Side-chain substitutions in a minibinder against a YdcF family protein

Target, a YdcF family protein from Bacillaceae: MNPYDCITDFIYVDHPPEEADMIVIPGSDHLPLARKAAELFRNGFAARILVTGGQPANMQESEWTFLSRELRQLGVPDDALIKEDKALNTFENAVFAKKAADEKGIPYRRLLIPAKASHARRVLLTFQARFPADTECFIVSVPDRNGVTASNWMHSEAGIERTMLEVEKIGRYFKQEVSRWTAGTKPQK

Starting binder, 64 residues: MTRAFRRFMMRRYRRSPDIRLMFRLFQAEYNRRNGTDLSFRDFLRVAFILGLPSDEPAVAALLQ

The predicted pose of the binder on its target:
Amino acid sequence: MNPYDCITDFIYVDHPPEEADMIVIPGSDHLPLARKAAELFRNGFAARILVTGGQPANMQESEWTFLSRELRQLGVPDDALIKEDKALNTFENAVFAKKAADEKGIPYRRLLIPAKASHARRVLLTFQARFPADTECFIVSVPDRNGVTASNWMHSEAGIERTMLEVEKIGRYFKQEVSRWTAGTKPQK
Amino acid sequence: MTRAFRRFMMRRYRRSPDIRLMFRLFQAEYNRRNGTDLSFRDFLRVAFILGLPSDEPAVAALLQ
Repeated sequence: MNPYDCITDFIYVDHPPEEADMIVIPGSDHLPLARKAAELFRNGFAARILVTGGQPANMQESEWTFLSRELRQLGVPDDALIKEDKALNTFENAVFAKKAADEKGIPYRRLLIPAKASHARRVLLTFQARFPADTECFIVSVPDRNGVTASNWMHSEAGIERTMLEVEKIGRYFKQEVSRWTAGTKPQK
Repeated sequence: MTRAFRRFMMRRYRRSPDIRLMFRLFQAEYNRRNGTDLSFRDFLRVAFILGLPSDEPAVAALLQ
């Protein structure tokens, strides 16, 4: 085993999908997230898709509008979609997703969360931190922009940069958890 | 791959305490998985110089 396998295994979370109360898409302009969510929906893993995301400065519309348009084009009916159109970061994606679910009375014992491959651990940690301790979160990853994955991130400067940015953000936002894991308590896969 | 990884890390993340904290985690996990007791400095040498197969002589020397 080499040292970058430890980085890969930590950052690039990917779970087999499980039947869940809802699919939650973290806000993004990355269409493969919507495509994965539609696939999960079509295959019966959940009856609802909660789409998060407001309008970042670089977009002409909210991430909710952008992703939900793709979902509708893929055949997801409007009544399966739950709107969250204010979140501007991963923390807000989780907080506002829970708020939207509470307002609509949708249970969250199990969540399926499509995520860009390099973003996967931070999405998981963020959702675990904002949902009840007994909520099970399953990350279903898709390749990042330019095809960055667990198997190839170390082969390009772009993949290395993306992965190390995620490593840095986790070290910044989850310092206490990282210290516990360093002392021997493993993170939930 | 090793040259690019080392160059990027030396240039950008050398001064990041958040990166160093995470590499402490990776050091601990590496040592647990391999039954080694690498110091942080030696772990960084393995990570940054090598990205080599575990059977490479330079890696084997660090794992003694």

The site is largely helical. Binder helix 1 lies against target Ile160 and Met164. Helix 2 covers a hydrophobic patch formed by target Cys6, Ile7, Phe10, Val167, Ile170 and Val178, bordered by the charged Asp9, Glu168, Arg172 and Lys175. Helix 3 meets target Pro3.

All structures and binding outcomes here are computed predictions, and none comes from an experiment. Each round makes substitutions in the parent, the best binder so far, and compares the result with it. Substituted residues always belong to the binder, and the residues they contact belong to the target.

1. Tyr30→Leu changes a helix 2 residue that rests against target Asn2, Pro3 and Cys6. Predicted binding is unchanged, and the parent stays. Leucine keeps these neighbours and adds target Met1, so an aromatic ring appears dispensable here.

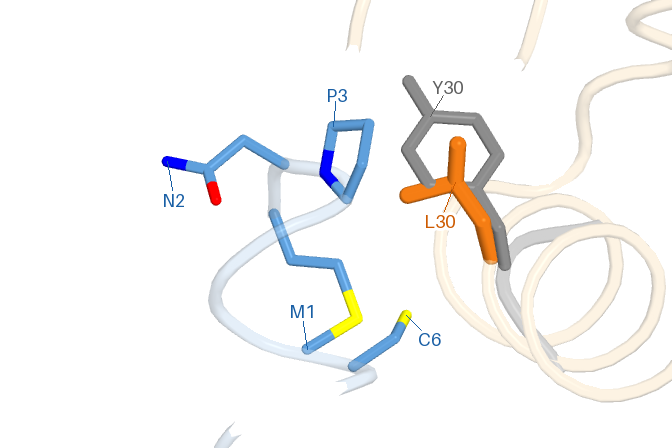
Tyr30→Leu beside target Met1, Asn2, Pro3 and Cys6, with the old side chain gray, the new one orange and target residues blue. Here and below, any dashes link polar atoms that lie close in one sampled model; the text goes by what most predictions agree on, which may be fewer bonds.

2. Asp18→Glu comes with Leu52→Ser. Asp18, in helix 2, forms salt bridges to target Arg172 and Lys175 while sitting near the like-charged Glu168; the loop residue Leu52 only grazes Asn2. The pair makes no real difference to predicted binding and is dropped. Glu18 loses the salt bridges, and Ser52 has no lasting contact. Those bridges may be worth little, or a new one from binder Arg7 to target Glu157 may compensate.

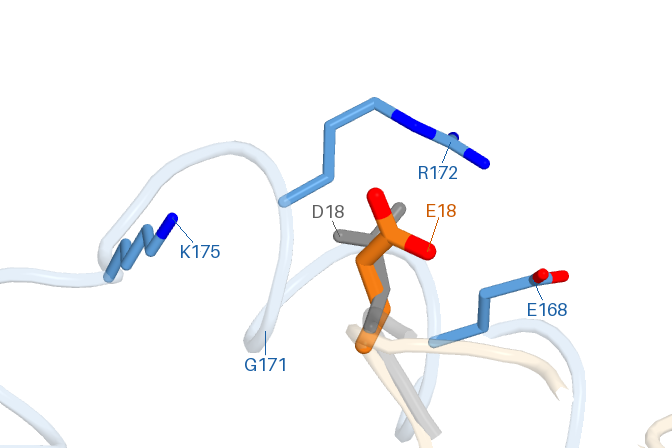
Asp18→Glu with target Glu168, Gly171, Arg172 and Lys175.

3. Val46→Leu and Ala47→Ser alter helix 3, where both original residues touch target Pro3. Predicted binding holds level, so neither is kept. Leu46 still meets Pro3, while Ser47 only brushes Pro3 and Tyr4. This edge seems tolerant of modest changes in size and polarity.

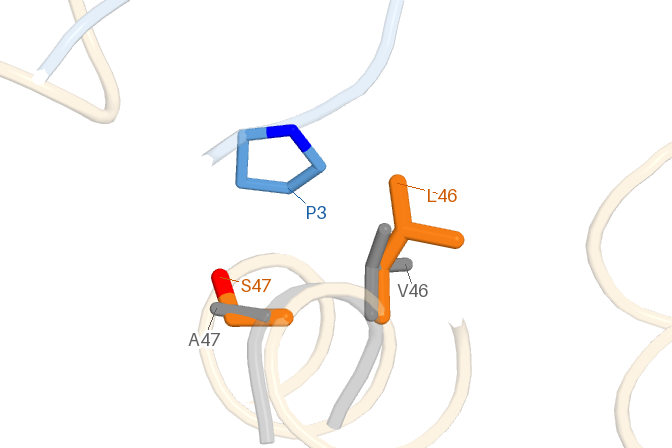
Val46→Leu and Ala47→Ser beside target Pro3.

4. Asn34→Ala shortens a helix 2 residue that hardly reaches target Met1. The parent remains, with no change in predicted binding. Alanine's contact is equally marginal, which suggests that the amide contributes little.

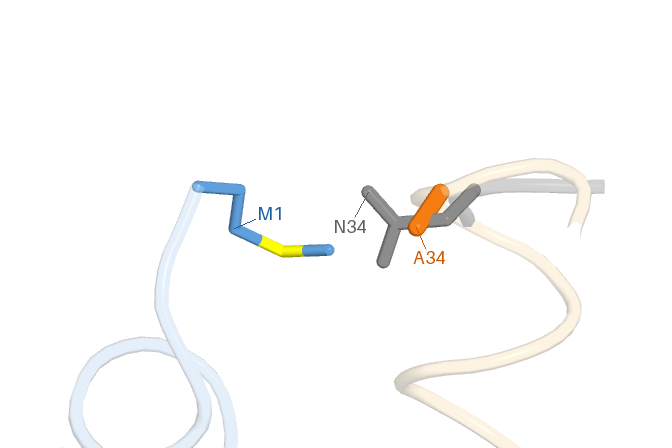
Asn34→Ala near target Met1.

5. Arg12→His is paired with Phe26→Tyr. Arg12, in helix 1, skims target Glu161 and Leu165; Phe26, in helix 2, nestles among Cys6, Ile7, Phe10 and Val167. Together they are predicted to weaken binding and are discarded. His12 makes no stable contact, and Tyr26 keeps the same neighbours. Placing a hydroxyl in a nonpolar pocket could be costly, but the two effects cannot be separated.

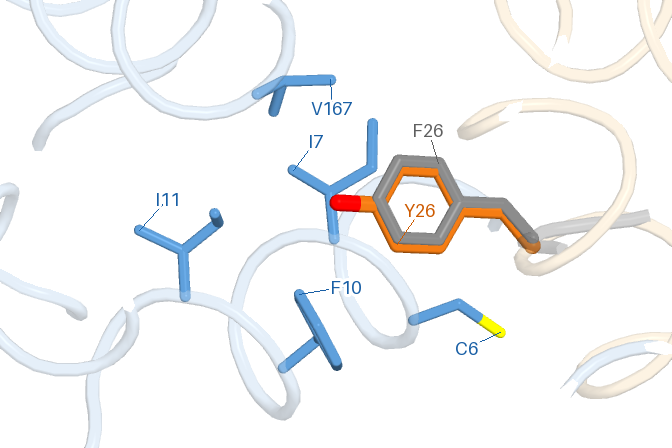
Phe26→Tyr among target Cys6, Ile7, Phe10, Ile11 and Val167.

6. Asp18→Phe and Met22→Phe put two rings into helix 2. Asp18 bridges to target Arg172 and Lys175, and Met22 lies against Phe10, Val167, Ile170, Gly171 and Val178. Predicted binding is greatly reduced, and the pair is rejected. Phe18 cannot form salt bridges. Phe22 retains methionine's neighbours, but binder Leu21, Leu25 and Phe26 lose contact with target Lys175, Val178 and Val167, respectively. Rigid bulk may be propping the helix away, though either substitution could be responsible.

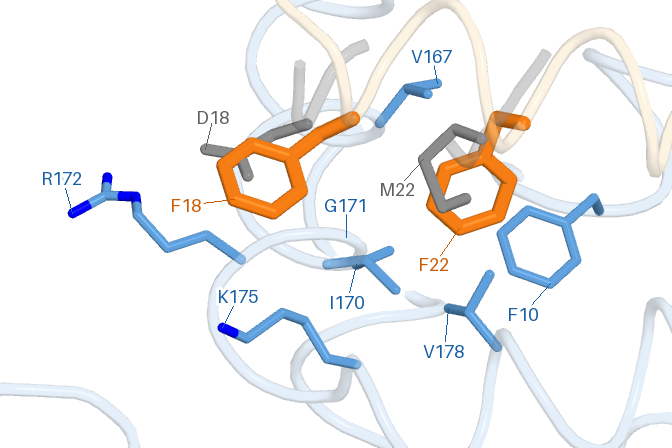
Asp18→Phe and Met22→Phe with target Phe10, Val167, Ile170, Gly171, Arg172, Lys175 and Val178.

7. Ser16→Tyr replaces a loop residue that hydrogen-bonds to target Glu168. This single change is predicted to weaken binding sharply and is not kept. Tyrosine leans against Glu168 without making the bond. The position probably needs a short donor that can reach the carboxylate without crowding it.

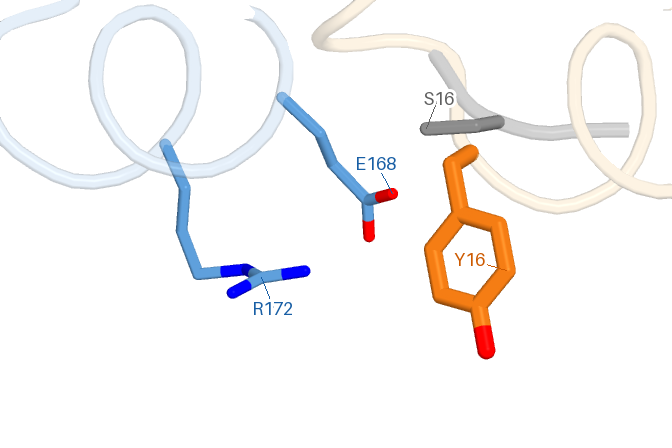
Ser16→Tyr beside target Glu168 and Arg172.

8. Ala4→Gln lengthens a helix 1 residue with no consistent target contact. Predicted binding stays about the same, and so does the parent. Gln4 does hydrogen-bond to the backbone of target Glu157, but an exposed bond may merely replace one to water.

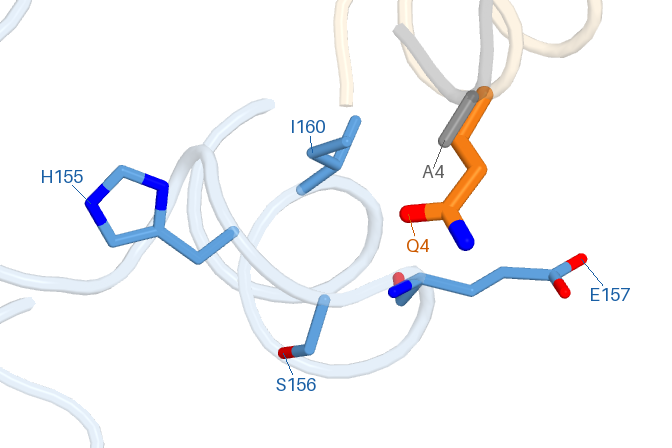
Ala4→Gln near target His155, Ser156, Glu157 and Ile160.

9. Phe23→Ile removes a helix 2 ring that touches target Ile7 and Met164. Predicted binding is essentially unaffected, and the substitution is set aside. Isoleucine has no dependable target contact, so the ring's packing appears to be optional, although binder Arg7 also gains a salt bridge to target Glu157.

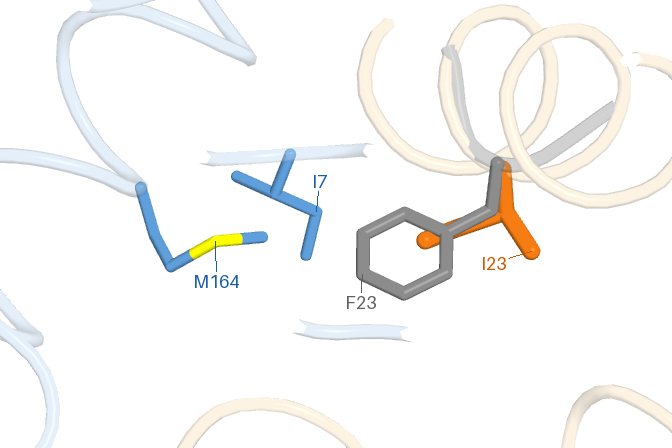
Phe23→Ile with target Ile7 and Met164.

10. Phe23→Ala and Ala47→Phe move bulk from helix 2 to helix 3. Phe23 contacts target Ile7 and Met164, and Ala47 contacts Pro3. The exchange leaves predicted binding where it was and is not adopted. Ala23 falls out of contact, while Phe47 reaches Pro3 and Ile7. The new ring may partly stand in for the old, though round 9 suggests there is little to replace.

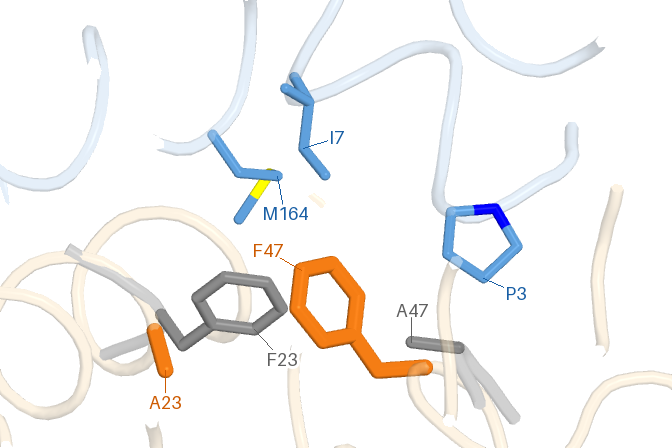
Phe23→Ala and Ala47→Phe with target Pro3, Ile7 and Met164.

11. Phe43→Tyr adds a hydroxyl to a helix 3 ring lying against target Pro3. No clear shift in predicted binding follows, and the parent stands. Tyr43 trades that packing for a hydrogen bond to the Pro3 backbone, apparently an even exchange.

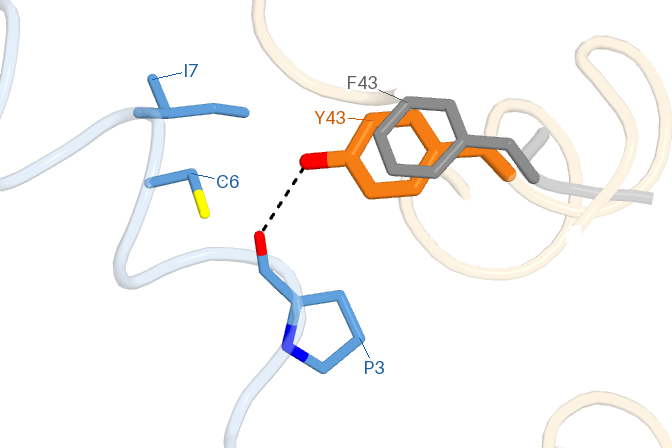
Phe43→Tyr near target Pro3, Cys6 and Ile7.

12. Phe5→Gln puts a polar side chain in helix 1, where the ring touches target Ile160 and Met164. The substitution is predicted to strengthen binding, and this design becomes the parent. Gln5 hydrogen-bonds to the backbone of target His155 and lies against His155 and Ile160. Binder Met9 now reaches target Tyr4, and the backbone of binder Ala47 also bonds to Tyr4. The amide probably suits the polar backbone of this target loop and may let the whole binder settle better.

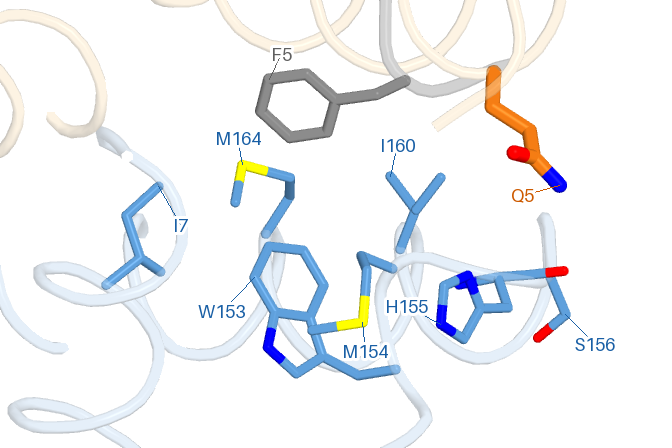
Phe5→Gln with target Ile7, Trp153, Met154, His155, Ser156, Ile160 and Met164.

13. Tyr30→Phe and Arg32→Ile both lie in helix 2. Tyr30 touches target Asn2, Pro3 and Cys6, and Arg32 sits near the like-charged Lys186. Predicted binding matches that of the parent, which is retained. Phe30 keeps the same contacts, and Ile32 scarcely meets Lys186. Neither the hydroxyl nor the charge repulsion seems to matter much.

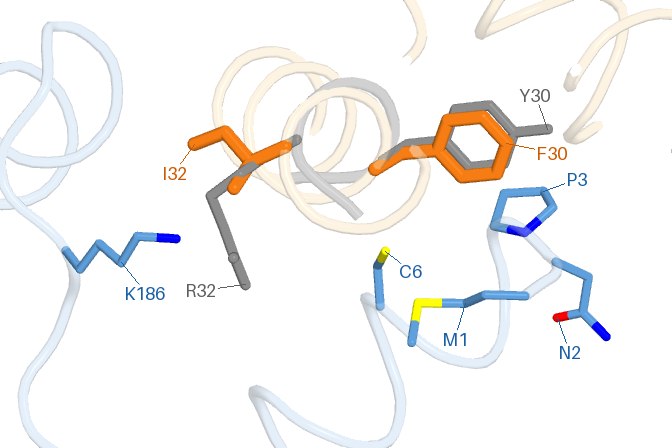
Tyr30→Phe and Arg32→Ile with target Met1, Asn2, Pro3, Cys6 and Lys186.

14. Arg12→Met accompanies Ala47→Met. In this parent, Arg12 lies along target Glu161 and Met164 and forms a salt bridge with Glu161; Ala47 touches Pro3 and bonds to Tyr4 through its backbone. Predicted binding is improved, and both are carried into a new parent. Met12 gives up the salt bridge but extends its packing to Leu165. Met47 keeps the backbone bond and adds packing against Tyr4. Flexible nonpolar chains plausibly cover these surfaces better, but neither substitution can be credited alone.

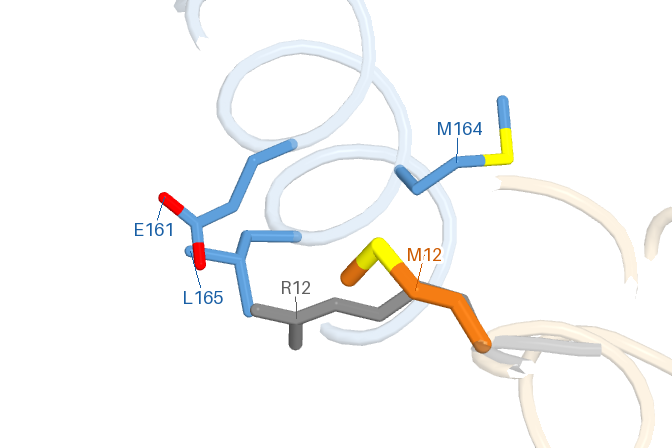
Arg12→Met with target Glu161, Met164 and Leu165.

15. Phe26→Asn puts a small amide in place of the ring set among target Cys6, Ile7, Phe10 and Val167. Predicted binding falls steeply, so Phe26 stays. Asn26 hydrogen-bonds to the Cys6 backbone and touches Tyr4, Cys6 and Ile7, but no longer reaches Phe10 or Val167. Helix 1 loses contacts too. The new bond probably cannot repay leaving a hydrophobic pocket underfilled.

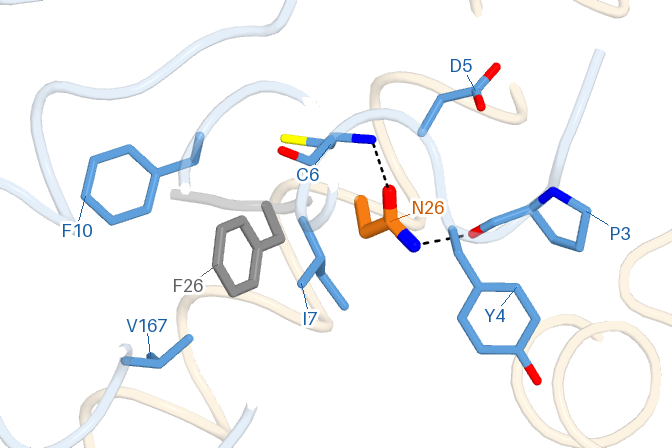
Phe26→Asn among target Pro3, Tyr4, Asp5, Cys6, Ile7, Phe10 and Val167.

16. Leu25→Val trims a helix 2 residue that contacts target Phe10, Val178 and Trp181. Predicted binding is about equal to the parent's, and leucine is retained. Valine leaves Phe10 and Val178, keeps Trp181 and picks up Thr182. This side of the patch seems to accept more than one packing arrangement.

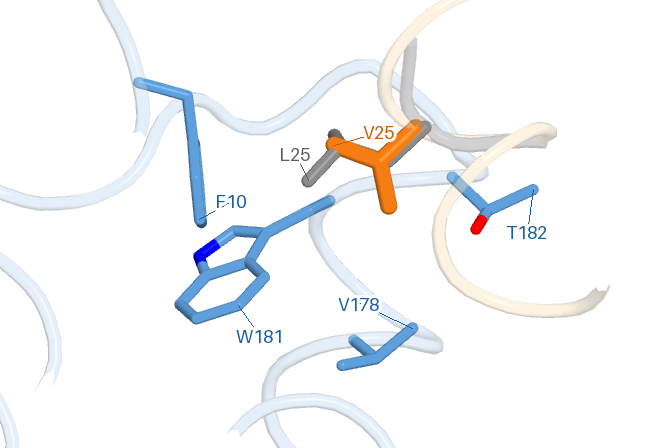
Leu25→Val with target Phe10, Val178, Trp181 and Thr182.

17. Phe26→Met and Phe43→Leu remove two rings. Phe26 occupies the pocket of target Cys6, Ile7, Phe10 and Val167, and Phe43 now touches Cys6. The combination is predicted to weaken binding and is abandoned. Met26 falls short of Val167, and Leu43 shifts to Pro3. Poorer filling of the pocket would agree with round 15, although Leu43 may share the cost.

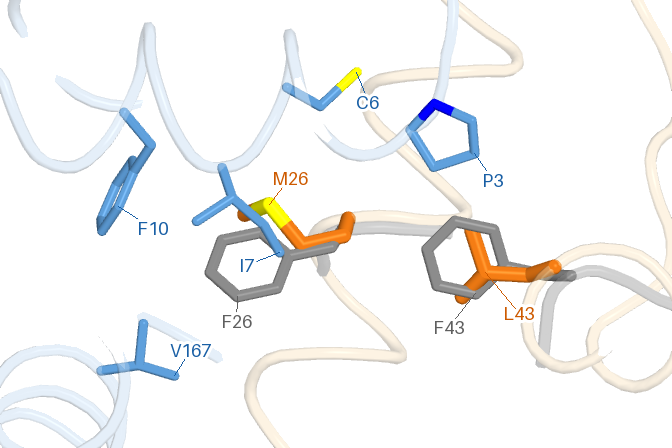
Phe26→Met and Phe43→Leu with target Pro3, Cys6, Ile7, Phe10 and Val167.

18. Asp18→Glu returns, this time with Leu25→Tyr. Asp18 pairs with target Arg172 and Lys175, and Leu25 touches Phe10, Val178 and Trp181. Predicted binding is unchanged, and neither is kept. Glu18 again loses the salt bridges, while Tyr25 exchanges Val178 for Thr182. With rounds 2 and 16, this suggests some latitude at both positions.

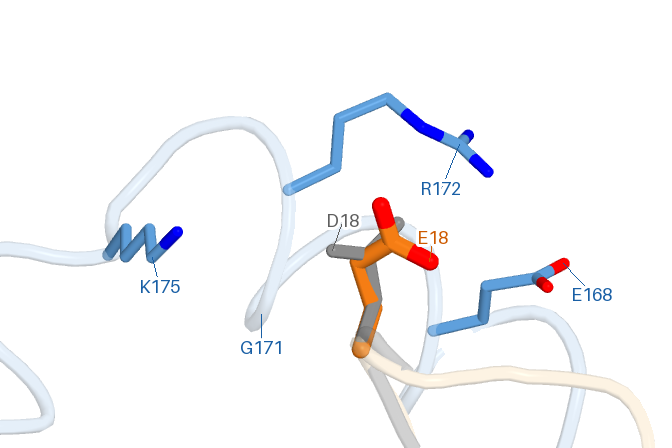
Asp18→Glu with target Glu168, Gly171, Arg172 and Lys175.

The best design is the parent from round 14, carrying Phe5→Gln, Arg12→Met and Ala47→Met. It has a confidently modelled interface and is predicted to bind far better than the starting binder.

Final binder: MTRAQRRFMMRMYRRSPDIRLMFRLFQAEYNRRNGTDLSFRDFLRVMFILGLPSDEPAVAALLQ

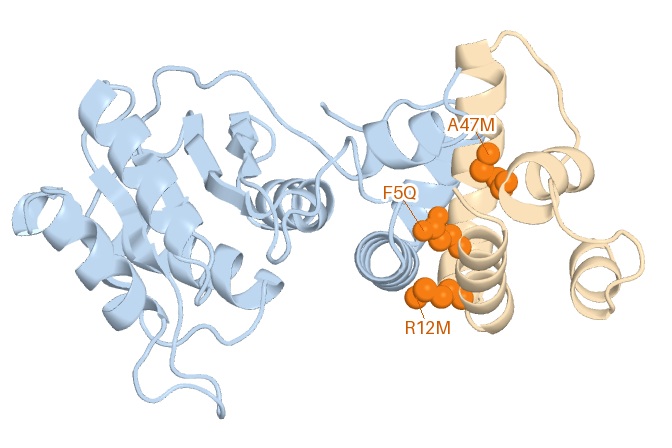
The final complex, with the target pale blue, the binder pale orange and the side chains that differ from the start as orange spheres.

For this target, the predictions favor a hydrophobic center with well-placed polar anchors. Binder position 26 does best as phenylalanine, filling the pocket of target Cys6, Ile7, Phe10 and Val167, with binder Met22 covering the adjoining patch. Position 16 favors a small hydrogen-bond donor toward target Glu168, and position 5 favors glutamine toward the His155 backbone. Methionines at 12 and 47 are favored as a pair, against target Met164 and Leu165 on one side and Pro3 and Tyr4 on the other. Position 18 accepts either acidic residue, while 23, 25 and 30 tolerate varied side chains.

The predictions argue against a small polar residue at 26, a bulky ring at 16, and rings at 18 and 22 together. Tyrosine and methionine at 26 are also suspect, though each appears only alongside another substitution. An added hydrogen bond does not by itself improve predicted binding, and it is a poor trade for the packing in the central pocket.